Designing a minibinder against Cas2

The starting design is an 88-residue minibinder set against CRISPR-associated endoribonuclease Cas2 from Euryarchaeota. Its first strand pairs with the target's C-terminal strand, while the face of its sheet lies against a target helix. Every structure and outcome here is computed, so any verdict on binding reflects a score and no experiment.

Target sequence: MPSKFVLIAYDITDNSLRNRLVDVLFYFNLQRVQYSVFLGYISETHLNHMVEQIYDDFEHEDVKILIVEICKGCFKNIRSINYDIPKEERKHLVV

Starting sequence: DDVELGEGTVAEIFMPGNNVINLTVPAEIAPALLRAIRRRFDVNARRYGGKNHLIIEFKSKEQAEEVARFIQSAARAILAEVRRAESQ

Modelled complex:
């Protein structure tokens, strides 16, 4: 199944609204790499669900949210200093 | 909405990185497991995404491994305890 690599950045000053977005992003298995920046792999189906939920929750709020899909060709050109860029392989333990 | 578990599974532990666990367990043990995690670890654990889903946000990579080991050892025991109580 094709995965997308996404970057989500936001500027939300209200603590409650910010925490709501953070929960959504963690639920969809993205990783926090800066205070207001998340990165990670997500299936196209889950990405569509996440984007729909974010629109439903925030489109009428005084917030700024940027969602960027990064193509595979562009991914290898990402430059970072002191970042652990998320890997597509994830730890999944079944008990 | 509750998240589905595979047949015979008592916990699914998904660790997309070093700062979060997404945990799915039977709804019947989620409250007890959440309390056990909060009591034992200094982490931000909460329910989100249904009655059987927990988000556990960590302060360190070391905590993630410790919490994952705890869930592996505790989830079945808690499930057995709850089911034993229900059969009485």

Binder residues Val10, Ala11, Ile13 and Met15 make backbone hydrogen bonds with target Val95, Leu93 and Lys91. The binder's Val20, Tyr48, His53, Ile55 and Glu57 cover the helix around target Phe26 and Tyr27. Mutations are always in the binder, and each trial is compared with the working design, the best so far.

Problem: What does p.Tyr48Gln/p.Glu57Gln do to the starting design?

Solution: The variant is far inferior by the score and has no reliable pose. Loop residue Tyr48 had rested on target Asp23, Val24 and Tyr27 and hydrogen-bonded to Gln53, while Glu57 touched target Phe26 and paired with Arg32. Losing the ring, the charge or both may be responsible.

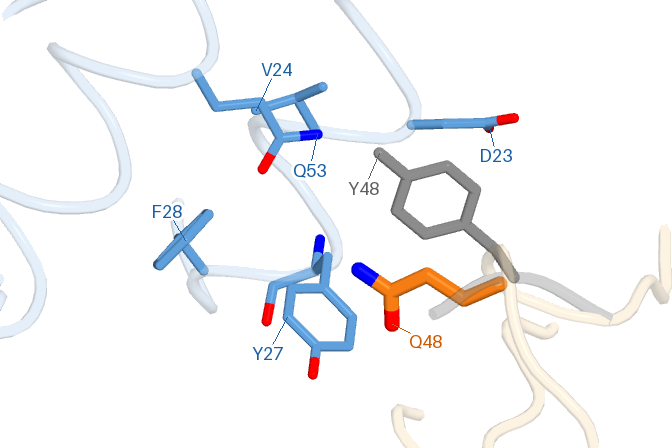
The p.Tyr48Gln mutation, overlaid on the earlier pose near target Asp23, Val24, Tyr27 and Gln53, with the old side chain gray, the new one orange and target residues blue. The close-ups each come from a single predicted structure, whose polar contacts are dashed; the text follows the consensus of the predictions, so the two can differ.

Problem: How does p.Ile13Arg/p.Gly17Asp fare?

Solution: It is inferior by the score, with its placement uncertain. Ile13 had lain against target Leu93, a greasy neighbor that probably suits arginine poorly. Loop residue Gly17 only grazed target Gln31, though replacing it could restrict the backbone.

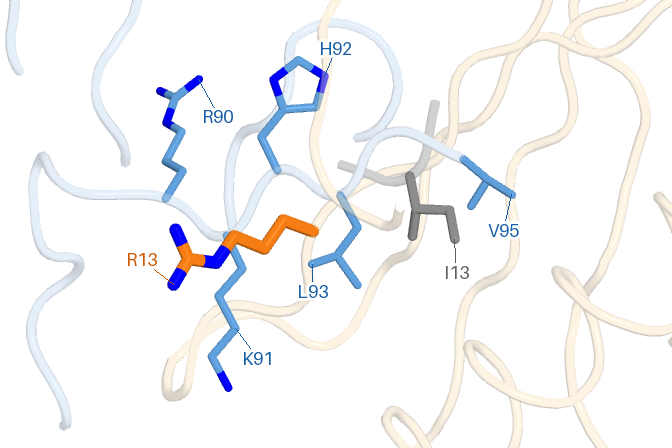
The p.Ile13Arg mutation, overlaid on the earlier pose near target Lys91, Leu93 and Val95.

Problem: What follows from the loop mutations p.Pro16Asn/p.Gly49Arg?

Solution: This pair is superior by the score and becomes the working design. Gly49 hardly reached target Tyr27, whereas Arg49 lies against target Gln53 and forms a salt bridge with Asp57. Asn16 gives up proline's contacts with target Asn29 and Gln31 for glancing ones, and binder Glu65 gains a bridge to target Lys91. The new charge pairs are plausible contributors, but neither mutation is tested alone.

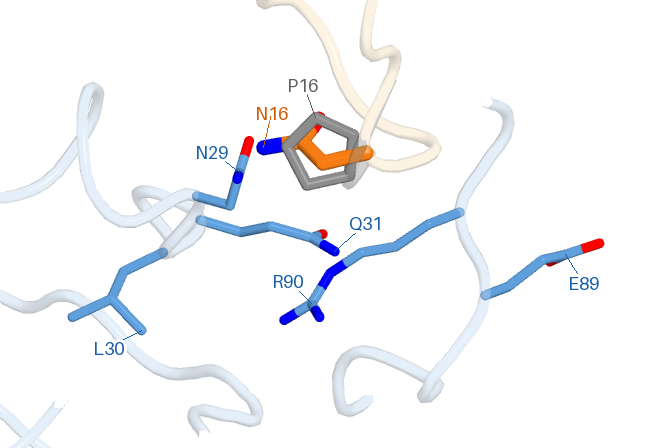
The p.Pro16Asn mutation near target Asn29, Leu30, Gln31 and Glu89.

Problem: Can two strand positions trade charges, as in p.Arg46Glu/p.Glu57Arg?

Solution: By the score the swap is far inferior, and no dependable pose emerges. Arg46 had bridged to target Asp23, and Glu57 touched target Phe26. Repulsion is a likely cause, since the swap would put an acid beside Asp23 and a base near target Arg32.

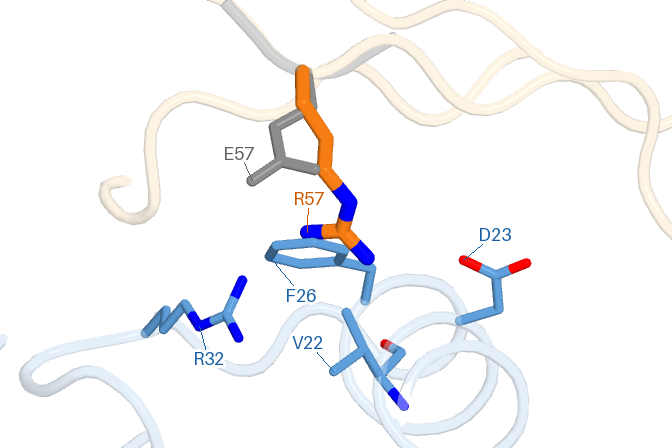
The p.Glu57Arg mutation, overlaid on the earlier pose near target Asp23, Phe26 and Arg32.

Problem: What about p.Glu12Asp/p.Arg46Asn?

Solution: The result is far inferior by the score. In the first strand, Asp12 turns a fleeting touch into packing and a hydrogen bond with target His92. Neutral Asn46, however, loses the bridge to target Asp23, which may outweigh that gain.

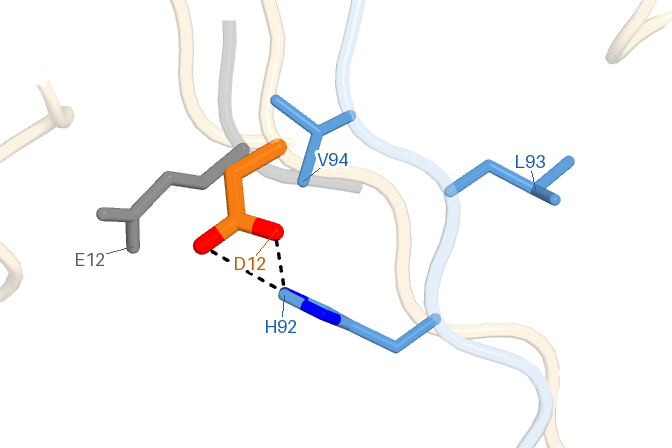
The p.Glu12Asp mutation beside target His92, Leu93 and Val94.

Problem: And p.Glu12Asp/p.Arg46Trp?

Solution: This too is far inferior by the score. Asp12 again bonds to target His92, and Trp46 hydrogen-bonds to target Asp23 and touches Phe26, but binder Tyr48 and Ile55 lose some packing. A bulky neutral donor seems a poor substitute for arginine, although the shared Asp12 could also be costly.

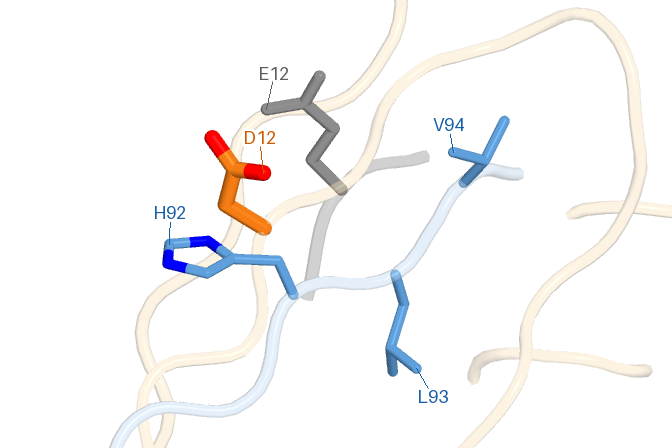
The p.Glu12Asp mutation with target His92, Leu93 and Val94.

Problem: How does the sheet respond to p.Phe14Asn/p.Ile55His?

Solution: The score rates it far inferior. Asn14 loses phenylalanine's packing on target His92, and His55 leaves target Asp23 and Phe26 for Tyr27. The binder shifts and its backbone bonds to target Val95 break, suggesting that nonpolar side chains here help keep it seated.

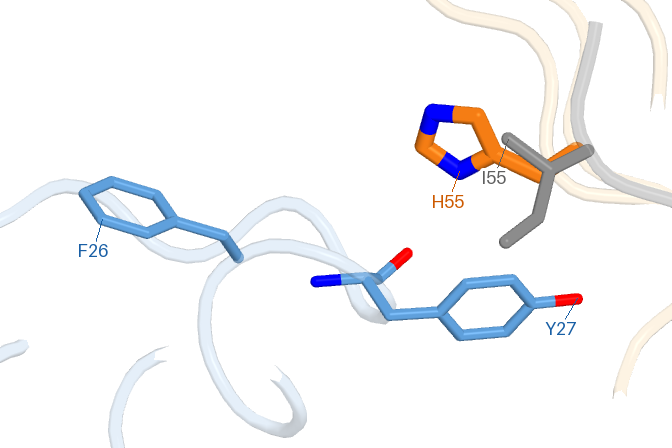
The p.Ile55His mutation near target Phe26 and Tyr27, with the old binder overlaid on the new pose.

Problem: What comes of p.Lys61Glu/p.Arg69Glu, in the binder's second helix?

Solution: The variant is superior by the score and is carried forward. Neither position holds a lasting target contact before or after, though binder Asn18 now packs against target Arg32 and bonds to its backbone. Added negative charge might complement the target's basic residues, but direct contacts do not explain the gain.

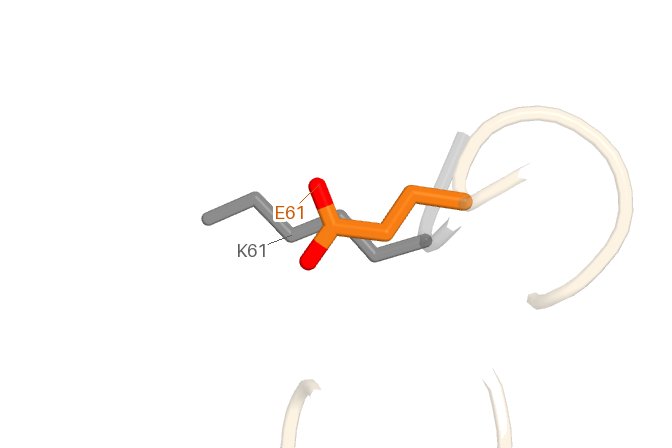
The p.Lys61Glu mutation, with no target residue near enough to show.

Problem: Where does p.Asp2Leu/p.Tyr48Val stand?

Solution: It stands far inferior by the score, without a trustworthy pose. Asp2, in the N-terminal loop, had hydrogen-bonded to target Tyr27, which leucine's side chain cannot do. Valine is probably too short to span target Asp23, Val24 and Tyr27 as Tyr48 did.

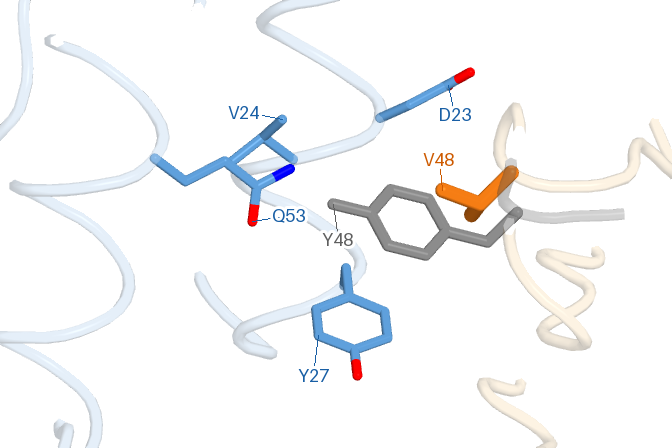
The p.Tyr48Val mutation near target Asp23, Val24, Tyr27 and Gln53.

Problem: What is the effect of p.Met15Pro/p.Glu57Tyr?

Solution: The design is far inferior by the score and cannot be placed with confidence. Met15 had packed on target Lys91 and paired with its backbone, and proline, lacking an amide hydrogen, may disrupt that pairing. Tyr57 also removes an acid beside target Phe26.

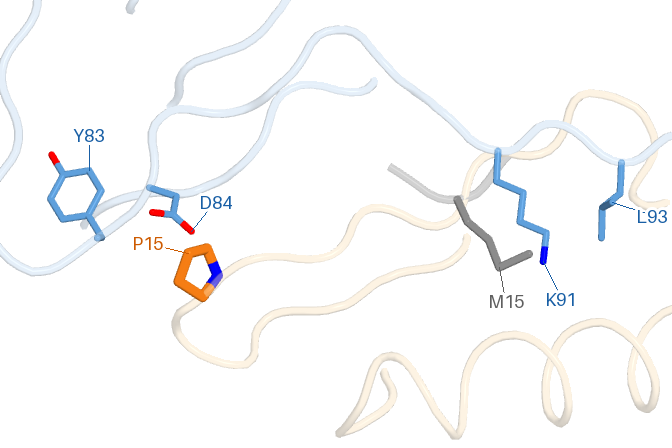
The p.Met15Pro mutation, overlaid on the earlier pose near target Lys91 and Leu93.

Problem: How do those positions take p.Met15Leu/p.Glu57Ala?

Solution: Again the outcome is far inferior by the score. Leu15 keeps both interactions with target Lys91, and Ala57 still touches target Phe26, so local contacts explain little. Binder Asn18 does lose hold of target Arg32, and the missing acid at 57 may matter.

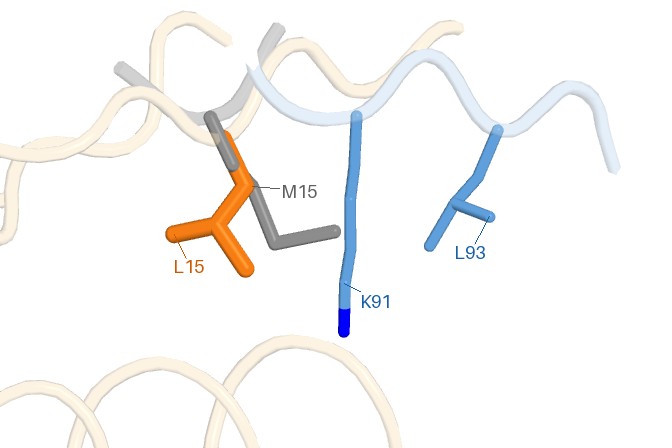
The p.Met15Leu mutation beside target Lys91 and Leu93.

Problem: What happens with p.Asn22Ile/p.Arg46Ala?

Solution: By the score it is far inferior, and its pose is unresolved. Asn22, in the second strand, had hydrogen-bonded to target Asn29 and the backbone of Phe26. Isoleucine cannot supply those bonds, nor alanine the bridge to target Asp23, so two polar anchors presumably go together.

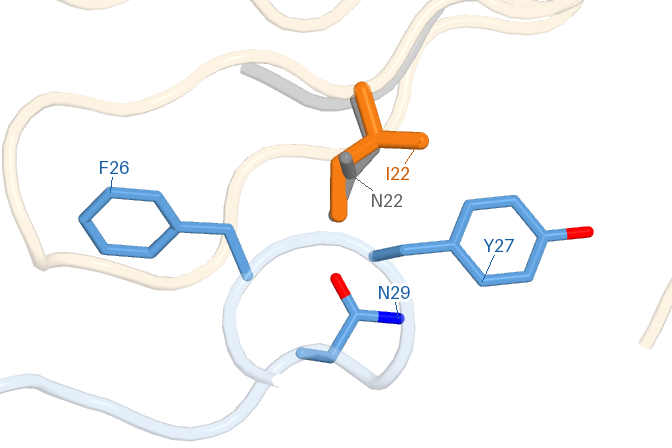
The p.Asn22Ile mutation near target Phe26, Tyr27 and Asn29.

Problem: How does p.Val3Ile/p.Phe14Ile compare?

Solution: It is superior by the score and becomes the working design. Loop residue Ile3 reaches target Tyr27, where valine made no stable contact. Ile14 retains packing on target His92 and adds Arg90, and its branched shape suits a strand. Either or both may help.

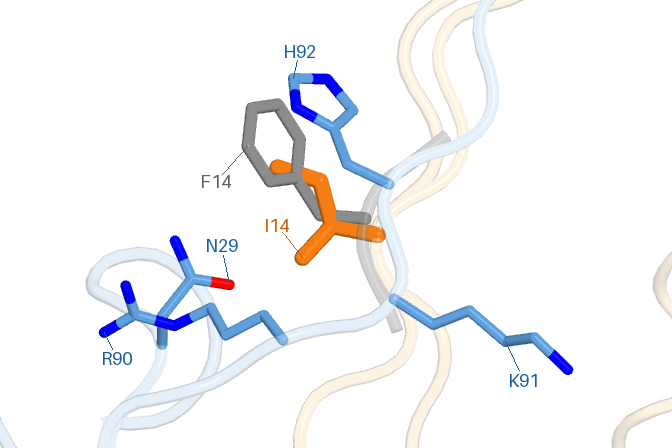
The p.Phe14Ile mutation near target Asn29, Arg90 and His92.

Problem: What does p.Ile3Ala/p.Ala11Pro bring?

Solution: It is far inferior by the score. Ala3 loses target Tyr27, and Pro11 loses both packing and backbone bonding with target Val95. Binder Val10 and Met15 lose their backbone bonds too, as if proline unzips the paired strands.

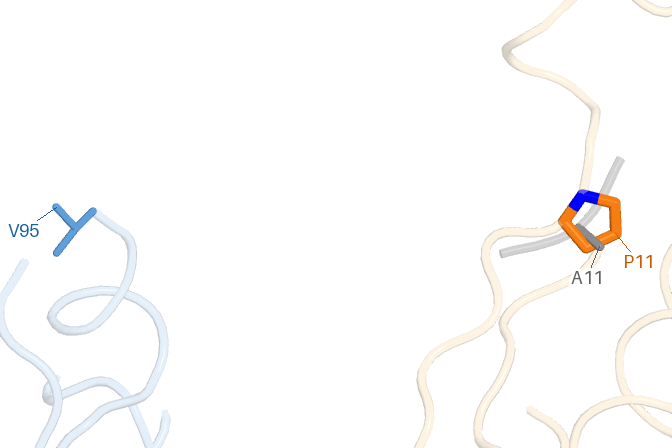
The p.Ala11Pro mutation beside target Val95.

Problem: And p.Ile3Ser/p.Ala11Gly?

Solution: The score marks this one inferior. Ser3 also lets go of target Tyr27, while Gly11 keeps the backbone bond to target Val95 but no longer packs there. The surviving bond may explain why the drop is smaller than in the previous trial.

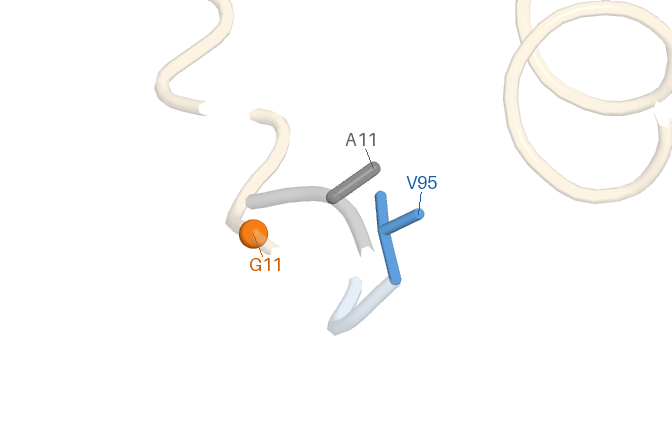
The p.Ala11Gly mutation beside target Val95.

Problem: How does the first strand handle p.Ile13Val/p.Met15Asp?

Solution: This variant is inferior by the score. Both backbone pairings persist, Val13 gains packing on target Leu93, and Asp15 touches target Lys91 as methionine did. The contacts leave the decline unexplained, though aspartate generally favors strands less than methionine.

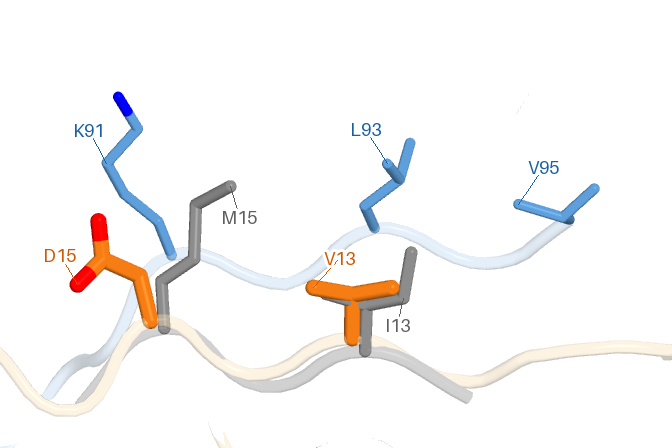
The p.Ile13Val/p.Met15Asp mutations near target Lys91, Leu93 and Val95.

Problem: What results from p.Asn16Ser/p.Ile55Pro?

Solution: The design is far inferior by the score. Ser16 drops the bond that Asn16 now makes to the backbone of target Asn29, and Pro55 loses target Asp23 and Phe26. The binder moves, parting Ile3 and Val10 from the target, perhaps because proline distorts its fourth strand.

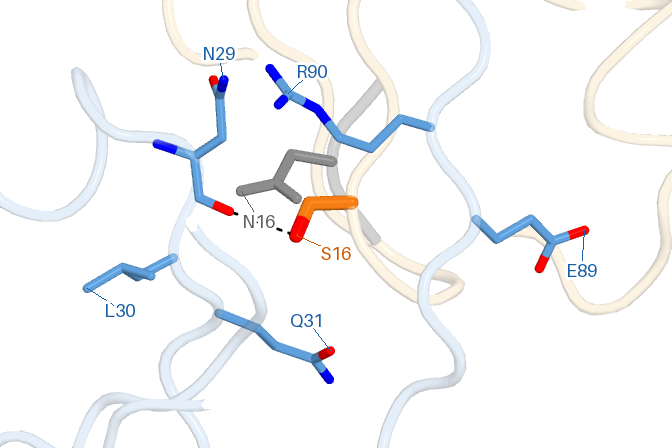
The p.Asn16Ser mutation near target Asn29, Leu30 and Gln31.

Problem: What does p.Ala11Ser/p.His53Tyr do?

Solution: By the score, it is far inferior. Tyr53 keeps histidine's packing on target Tyr27 and adds a bond to its backbone, and binder Glu57 regains its bridge to target Arg32. Ser11, however, loses its pairing and packing with target Val95, possibly the larger effect.

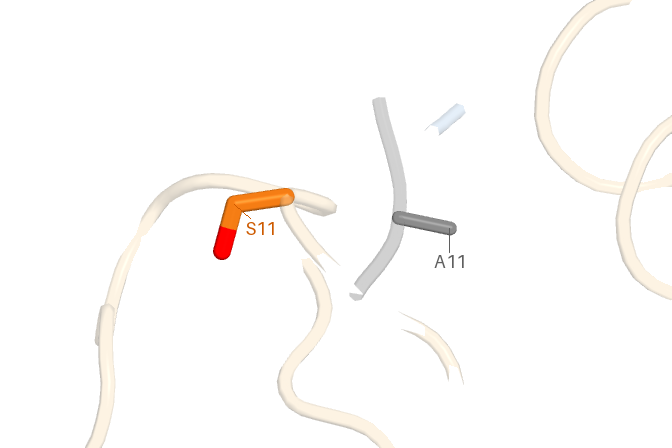
The p.Ala11Ser mutation, with the old binder overlaid on the new pose and no target residue near enough to show.

The best design carries p.Val3Ile/p.Phe14Ile/p.Pro16Asn/p.Gly49Arg/p.Lys61Glu/p.Arg69Glu. It is far superior to the start by the score, and its predicted interface is confident.

Final sequence: DDIELGEGTVAEIIMNGNNVINLTVPAEIAPALLRAIRRRFDVNARRYRGKNHLIIEFKSEEQAEEVAEFIQSAARAILAEVRRAESQ

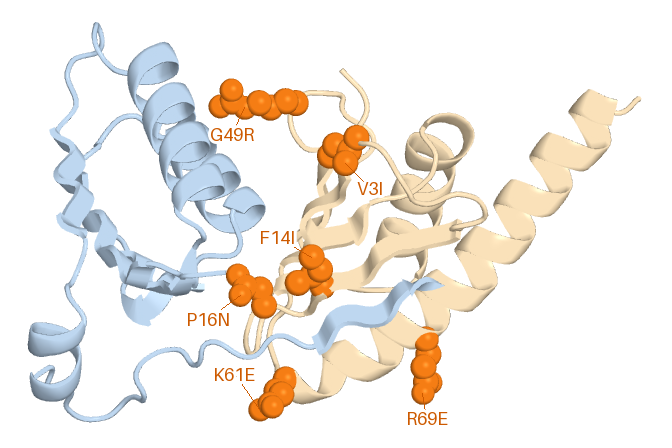
The final complex, with the target pale blue, the binder pale orange and side chains that differ from the start as orange spheres.

Because mutations came in pairs, preferences at single positions are inferences. The predictions favor an unbroken binder strand from Val10 to Met15 along target Lys91 to Val95, with alanine at 11, isoleucine at 13 and 14, and methionine at 15. Over the target helix, they favor binder Ile3, Val20, Tyr48, His53 and Ile55 covering the patch around target Phe26 and Tyr27.

Among polar binder residues, they favor Arg46 and Arg49 opposite target Asp23 and Asp57, Asn16 and Asn22 bonding around target Asn29, and glutamates at 57, 61 and 69. They disfavor proline in the binder's strands, smaller side chains at 3 and 48, and removal of the charge at 46 or 57, even when the replacement still touches the target.